# Mutating a minibinder against an LtfC/p132/Gp6 beta-sandwich protein

A tryptophan, followed directly by a phenylalanine, was the most distinctive residue of this site on the target, an LtfC/p132/Gp6 beta-sandwich domain-containing protein.

Target sequence: MMADLGYQPLKGKLLLTTGADWVCTLSTGKPWPEGTTCWVKVGDLPQWDAAVTETTGTASFVVQSAVTDPVADRTPYTIYLRYPGSPTTEFAWFEDQVKRTRK

Starting 80-residue minibinder: SSWRRIFVPFKKDGKRILYVEVDGNDIRILDKDDNLLARAERKSDDEIVVVYLDKNIRVDILFFQQGGLPIVMITVFIKN

In silico complex, binder last:
Amino acid sequence: MMADLGYQPLKGKLLLTTGADWVCTLSTGKPWPEGTTCWVKVGDLPQWDAAVTETTGTASFVVQSAVTDPVADRTPYTIYLRYPGSPTTEFAWFEDQVKRTRK
Amino acid sequence: SSWRRIFVPFKKDGKRILYVEVDGNDIRILDKDDNLLARAERKSDDEIVVVYLDKNIRVDILFFQQGGLPIVMITVFIKN
């Protein structure tokens, strides 16, 4: 439990453009344990799962514009990262709001 | 010291079209044929220079630190 002091999710706008898919890659460059998962919750929508590359600590999202176009500017989002284990370690990695880049 | 290729399964109509390569502060965006679409270099903590070779692509790149671990977020926009 000891590492909870001082942890805060990173802040970064989730950039959406009407008519474009959301294509976003997050990379640490350092390995994650096998079985690591990553997903995004945007408002009340069902979660969006990343394709995870454990060897580089990378999570890649491709979400179709049909899903992202209805998302309003300033909708809150959280990106979760879960390491395997017993128990699993799950935490909010990023937490901020959607920013629409085309008006 | 070598380029690490990150496959981004960006799909337009179900087809893959992008690779992202990262080597420290250097980032390349490539199409499926290894043509360079854009490159970026982090010059400092607050300065990223992006050079576009393809007029239909825009890239947003953010760098983060979490406990001394550098993390990069790359958002790619493609004009049809």
């Amino acid at each position: 439990m000891m590492a909870d002091l001082g942890y805060q999710p990173l802040k970064g706008k989730l950039l959406l453009t009407t008519g474009a898919d959301w294509v976003c890659t997050l990379s640490t460059g350092k390995p994650w344990p096998e079985g690591t998962t990553c997903w995004v919750k945007v408002g009340d929508l069902p979660q969006w799962d990343a394709a995870v590359t454990e060897t580089t600590g990378t999570a890649s999202f491709v979400v179709q514009s049909a899903v992202t176009d209805p998302v309003a500017d300033r909708t809150p989002y959280t990106i979760y990262l879960r390491y395997p284990g017993s128990p699993t370690t799950e935490f909010a990695w990023f937490e901020d709001q959607v920013k629409r880049t085309r008006k | 010291s070598s380029w690490r290729r990150i496959f981004v399964p960006f799909k337009k109509d179900g087809k893959r079209i992008l690779y992202v390569e990262v080597d420290g502060n250097d980032i390349r965006i490539l199409d499926k044929d290894d043509n360079l679409l854009a490159r970026a270099e982090r010059k400092s903590d607050d300065e990223i220079v992006v050079v576009y070779l393809d007029k239909n692509i825009r890239v947003d790149i953010l760098f983060f630190q979490q406990g001394g671990l550098p993390i990069v977020m790359i958002t790619v926009f493609i004009k049809n």

All structures and mutation effects here were inferred by computation rather than measured.

In the starting model, the binder's strand 7 paired with a target strand, with backbone hydrogen bonds from V72, I74 and V76 to target S27, T25 and V23. Binder Q66 and I71 met the tryptophan, target W93, while binder F64 and M73 lay against its neighbour F94. Each mutant was built on the best design so far, the incumbent.

## F10->L, L69->E and M73->Q

Once these mutations were made, the binder was predicted to hold the target far more loosely. F10 had rested on target D21, V23 and V62, L69 on target T28 and K30, and M73 on target C24, L26 and F94. The mutant could not be placed reliably. Putting a polar amide among hydrophobic neighbours was a plausible cost, but no single mutation could be blamed.

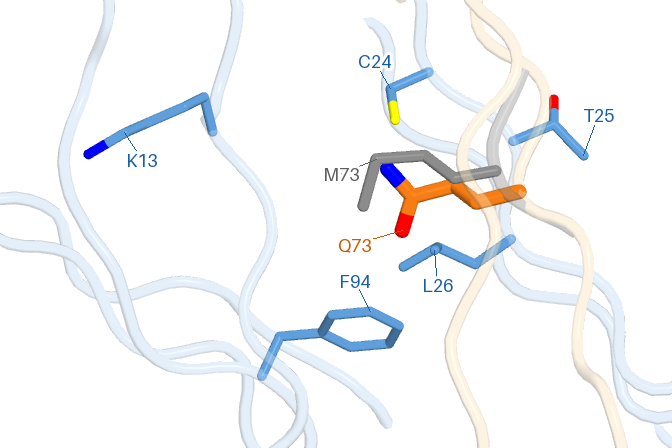
M73->Q laid onto the earlier design's pose, with the old side chain gray, the new one orange and target residues, including C24, L26 and F94, blue. These views use one predicted model apiece and draw its polar contacts as dashes; the discussion ignores those that don't recur across predictions.

## V8->I, V72->L and V76->R

This mutant's predicted affinity decreased sharply. V8, in strand 1, had only grazed target V23 and T25, whereas V72 and V76 had both hydrogen-bonded to and packed against their partners, target S27 and V23. No dependable complex emerged. Beta-branched valine favors strands, so losing it at both pairing positions may have loosened the sheet.

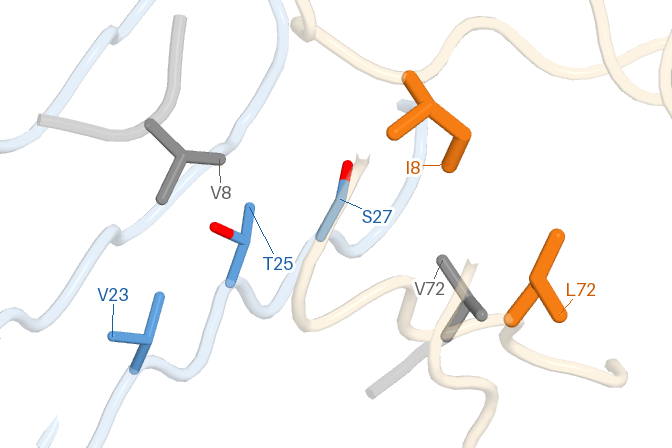
V72->L and V8->I with target V23, T25 and S27.

## M73->L

As a variant of the incumbent, M73->L was a far weaker binder in the prediction. Methionine had reached from strand 7 to target C24, L26 and F94, and with leucine the binding geometry became uncertain. Since both are hydrophobic, the likely issue was shape, leucine being shorter, branched and less adaptable.

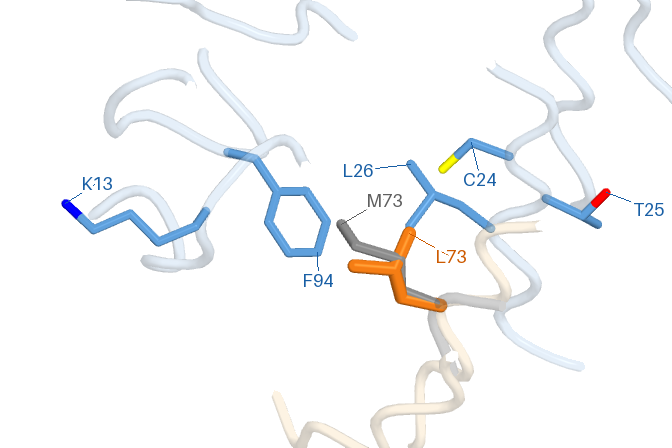
M73->L with target C24, L26 and F94.

## I71->Q

With I71->Q applied, predicted binding went down steeply. The strand 7 isoleucine had leaned on target W93, and the mutant gave no trustworthy arrangement to compare. Glutamine probably made a poor substitute for a compact hydrocarbon surface against the indole ring. The starting design remained the incumbent.

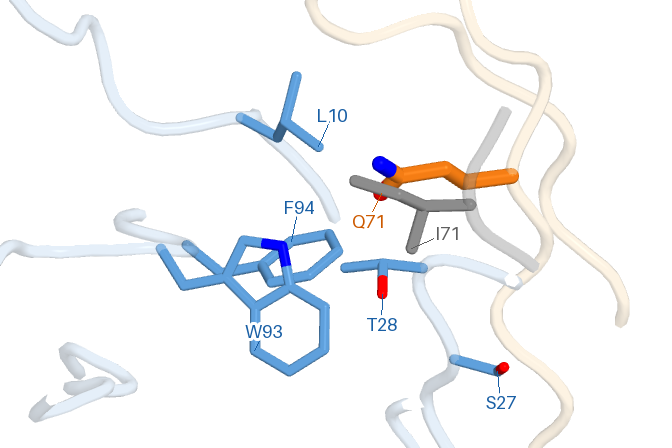
I71->Q with target L10, T28, W93 and F94.

## T75->N

When T75->N was introduced, modelled binding improved greatly, and this mutant became the incumbent. Threonine, in strand 7, had brushed target L15, W22, V23 and C24, and asparagine stayed in similarly light contact with all but W22.

The larger changes lay elsewhere. In strand 1, I6 moved from target T58 to S27, V8 settled on target T25, and P9 met target S60. Binder F10 and D60 lost their packing against target V23 and L15, respectively. The binder may have reseated itself, although asparagine's own contacts did not explain the gain.

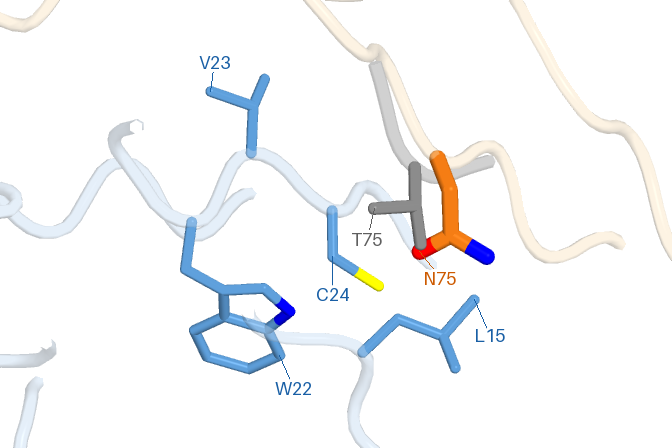
T75->N with target L15, W22, V23 and C24.

## P9->Y, G67->E and I74->Y

Once it carried these mutations, the binder was expected to bind much more loosely. Position 9 traded target S60 for V62, and loop position 67 skimmed target Y7 instead of M1. Y74 kept the backbone bond to target T25 and added packing there, but binder R4 and I6 came away from target G29 and S27. The bulky tyrosines may have displaced strand 1, though the mutations' effects could not be separated.

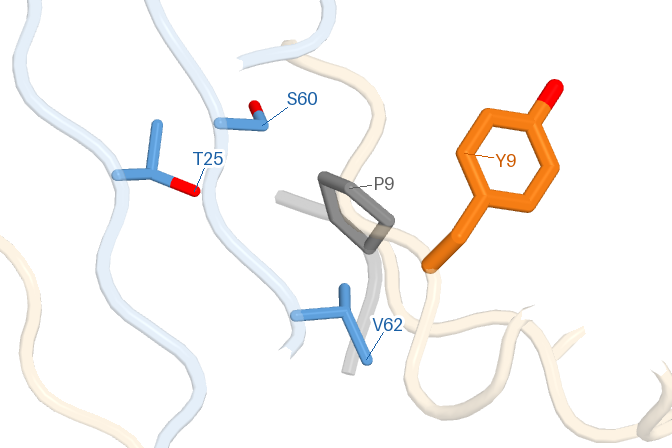
P9->Y with target T25, S60 and V62.

## M73->Y

The M73->Y mutant's computed affinity fell a long way. Tyrosine retained target C24 and L26 and hydrogen-bonded to the backbone of target K13, but gave up target F94. Binder L69 picked up target G29, while F64 lost target L10, and Q66 lost both its packing on target Y7 and its hydrogen bond to W93. The rigid ring apparently disturbed the patch around the target's aromatic pair more than a new bond could repay.

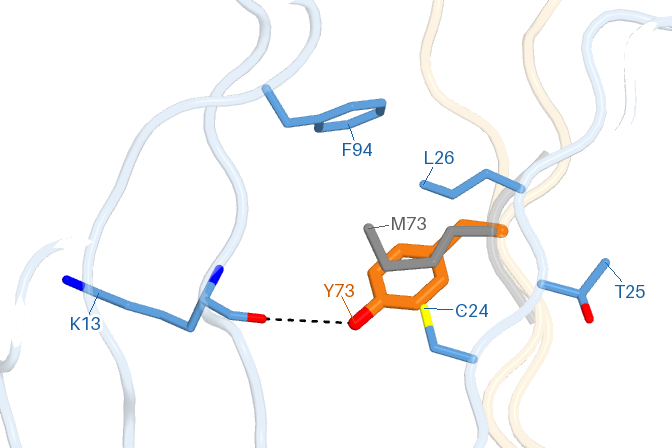
M73->Y with target K13, C24, L26 and F94.

## K11->D

As a variant of the incumbent, K11->D was a stronger predicted binder, and it was carried forward alongside T75->N. Lysine and aspartate at this loop position both made only glancing contact with target V62. The mutation shortened the side chain and reversed its charge, but nothing in the contacts accounted for the improvement.

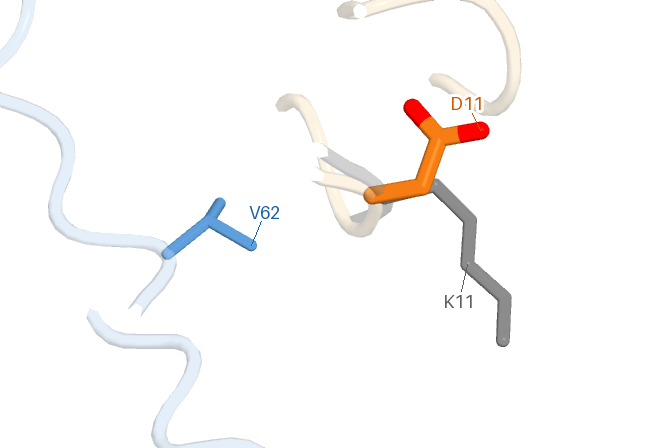
K11->D with target V62.

## F10->L, V50->R and P70->E

With this set applied, predicted binding went up, and all three mutations joined the incumbent. Loop position 10 still grazed target V23 and V62, position 70 in strand 7 still grazed target S27 and T28, and position 50 in strand 5 had no lasting target contact either way.

Packing actually disappeared between binder K12 and target Q64, binder L69 and target T28, and binder M73 and target C24. The contacts left the gain unexplained, but F10->L, part of the first mutant, was evidently tolerable in this company.

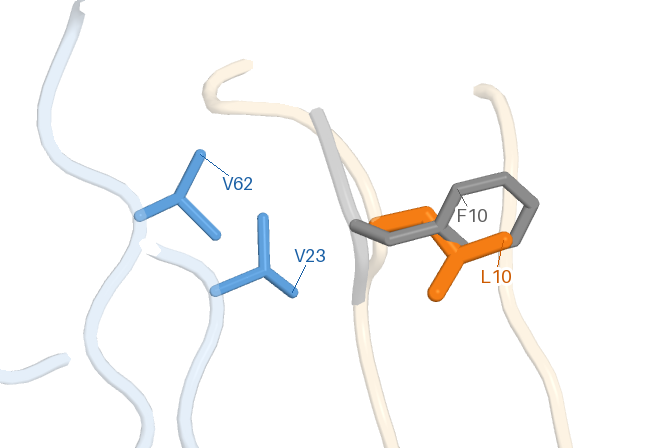
F10->L with target V23 and V62.

## D11->R

When D11->R was introduced, modelled binding was essentially unchanged, so D11 stayed. Arginine, like aspartate, only brushed target V62. Opposite charges doing equally well argued against reading the earlier K11->D gain as a simple preference for negative charge.

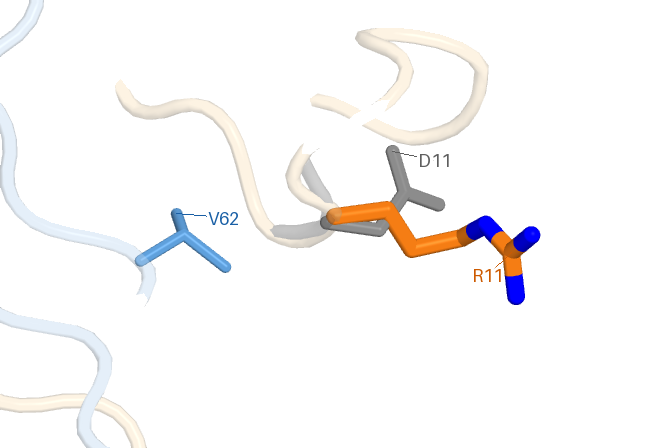
D11->R with target V62.

## I74->V

Once I74->V was in place, the binder was predicted to bind as before. The backbone hydrogen bond to target T25 persisted, and binder M73 regained target C24. Both side chains are beta-branched and suit a strand, so isoleucine's extra carbon seemed dispensable. The incumbent kept I74.

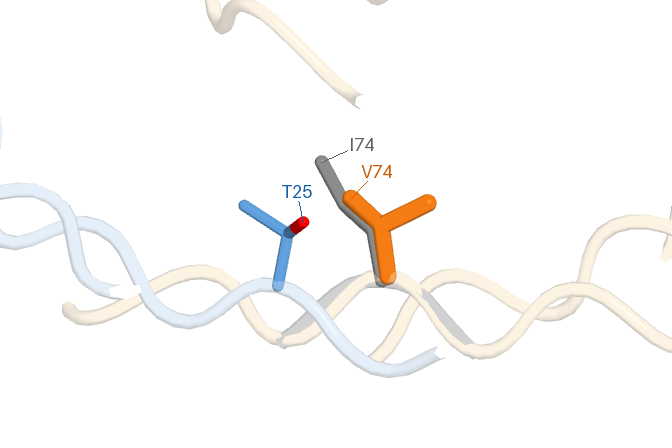
I74->V with target T25.

## F77->R

The F77->R mutant's predicted affinity was maintained, and the incumbent stood. Phenylalanine, in strand 7, had lain against target L15. Arginine instead met target T17 and hydrogen-bonded to the backbone of target R102. Its long stem and polar tip may have made up for the lost ring.

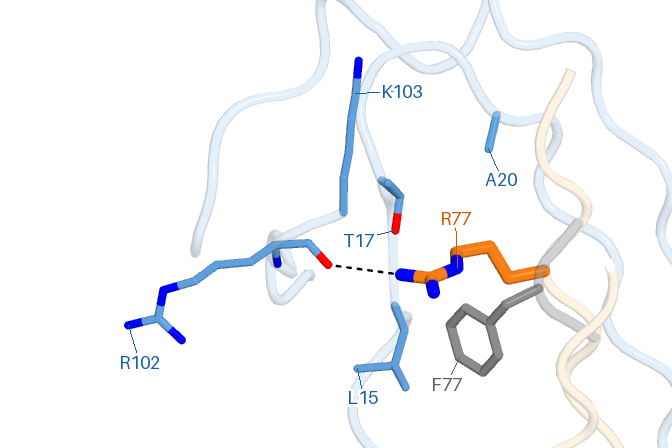
F77->R with target L15, T17 and R102.

## F77->M

As a variant of the incumbent, F77->M was computed to be an equally effective binder. Methionine also swapped target L15 for T17, this time without a hydrogen bond. F77 was retained, but the position appeared to accept quite different sizeable side chains, requiring neither a ring nor a polar tip.

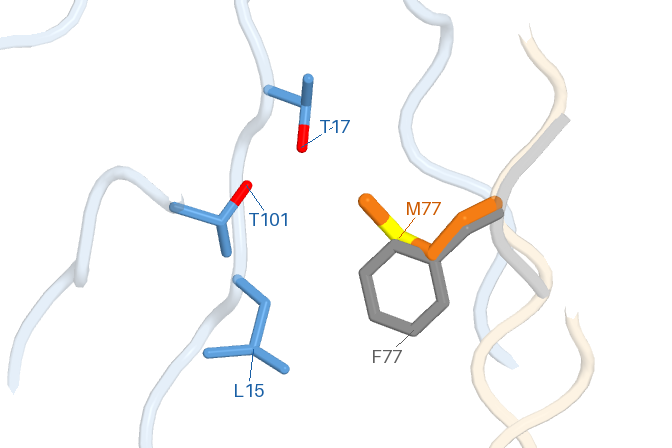
F77->M with target L15, T17 and T101.

## E70->D

With E70->D applied, expected binding stayed flat. Both acids sat at the fringe of target S27 and T28, so shortening the side chain presumably removed nothing the interface relied on. E70 remained in the incumbent.

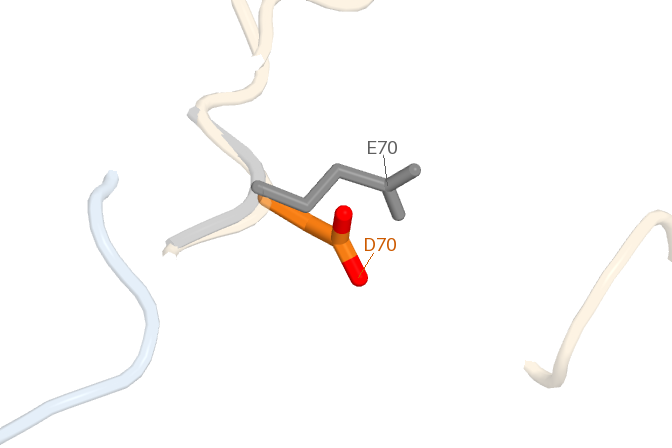
E70->D, with no target residue near enough to be drawn.

## G67->F

When G67->F was introduced, predicted binding was left about the same. The loop glycine had been in faint contact with target D4 and Y7, and phenylalanine packed against that tyrosine. The added contact may have been too peripheral to matter, or offset by losing glycine's backbone freedom. The mutation was not kept.

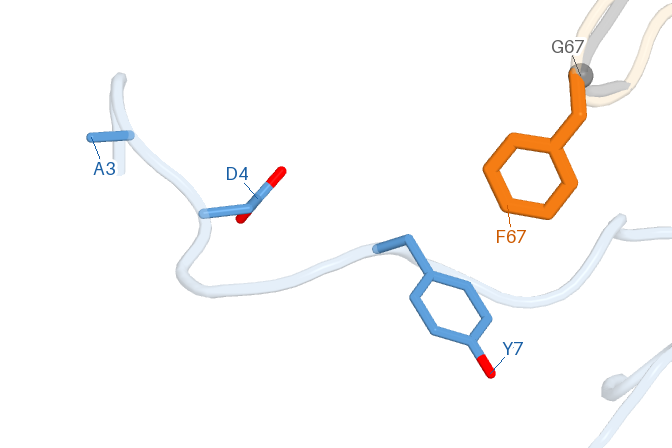
G67->F with target A3, D4 and Y7.

## P9->F, I74->V and V76->I

Once these mutations were combined, the binder was predicted to bind more loosely, and they were set aside. Position 9 still met target S60, V74 kept its backbone bond to target T25, and I76 kept both the bond and the packing with target V23. Binder M73 regained target C24, but R4 lost its hydrogen bond to the target T28 backbone and its contact with target G29.

I74->V had been neutral alone, which pointed toward P9->F, V76->I or the combination. Both mutants with an aromatic residue at position 9 cost R4 contacts, a suggestive pattern that fell short of proof.

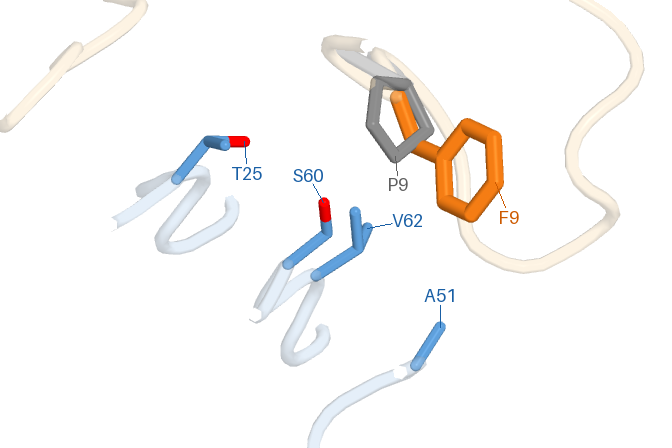
P9->F with target T25, A51, S60 and V62.

## F64->Y

The F64->Y mutant's modelled affinity held steady, and F64 stayed. Either ring reached from strand 6 to target L10 and F94, although with tyrosine present binder I71 lost target L10. The shared aromatic surface probably did the work, with no net benefit from the hydroxyl.

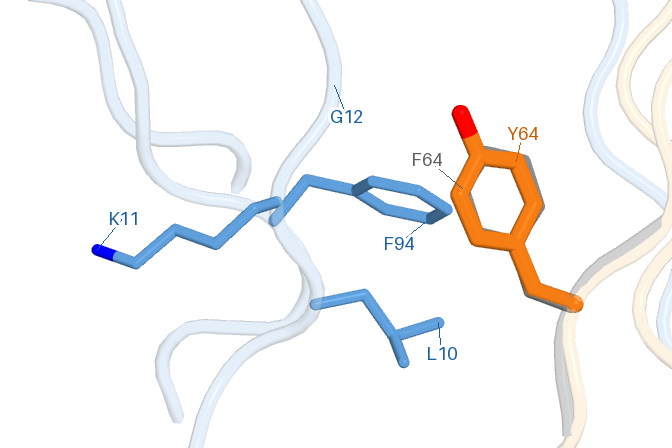
F64->Y with target L10, G12 and F94.

## The best design and what the target wanted

The best design was the mutant that added F10->L, V50->R and P70->E to T75->N and K11->D. Its complex was modelled with confidence, and it was predicted to bind far better than the start.

Final sequence: SSWRRIFVPLDKDGKRILYVEVDGNDIRILDKDDNLLARAERKSDDEIVRVYLDKNIRVDILFFQQGGLEIVMINVFIKN

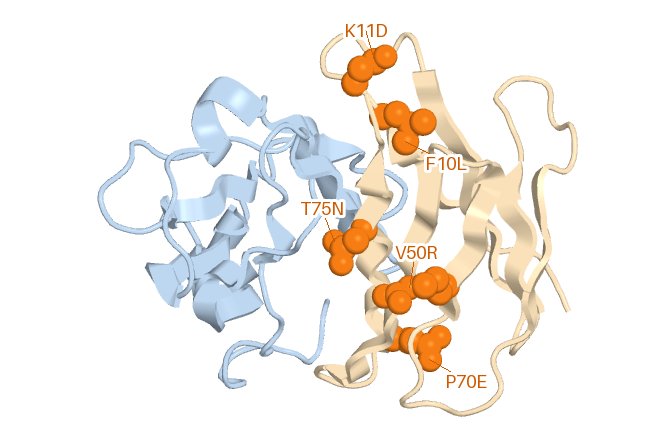
The final complex, with the target pale blue, the binder pale orange and side chains that differ from the start as orange spheres.

The predictions favored a binder that extended the target's sheet, with V72, I74 and V76 bonded through the backbone to target S27, T25 and V23. Beta-branched residues suited those positions. Beside them, the clearest side-chain preferences were hydrophobic I71 against target L10, T28, W93 and F94, and flexible, unbranched M73 against target L26 and F94. An aromatic ring at binder position 64 and the hydrogen bond from Q66 to target W93 completed that patch.

Asparagine was strongly favored over threonine at binder position 75 despite its light contacts. Strand 1 added support, with R4, I6, V8 and P9 spanning target S27 to G29, T25 and S60. Binder positions 11, 67, 70 and 77 each tolerated alternatives.

The predictions argued against glutamine at binder position 71 and leucine or tyrosine at 73. More tentatively, because the evidence came from combined mutations, they also disfavored glutamine at 73, aromatic residues at 9, and replacing the valines at 72 and 76.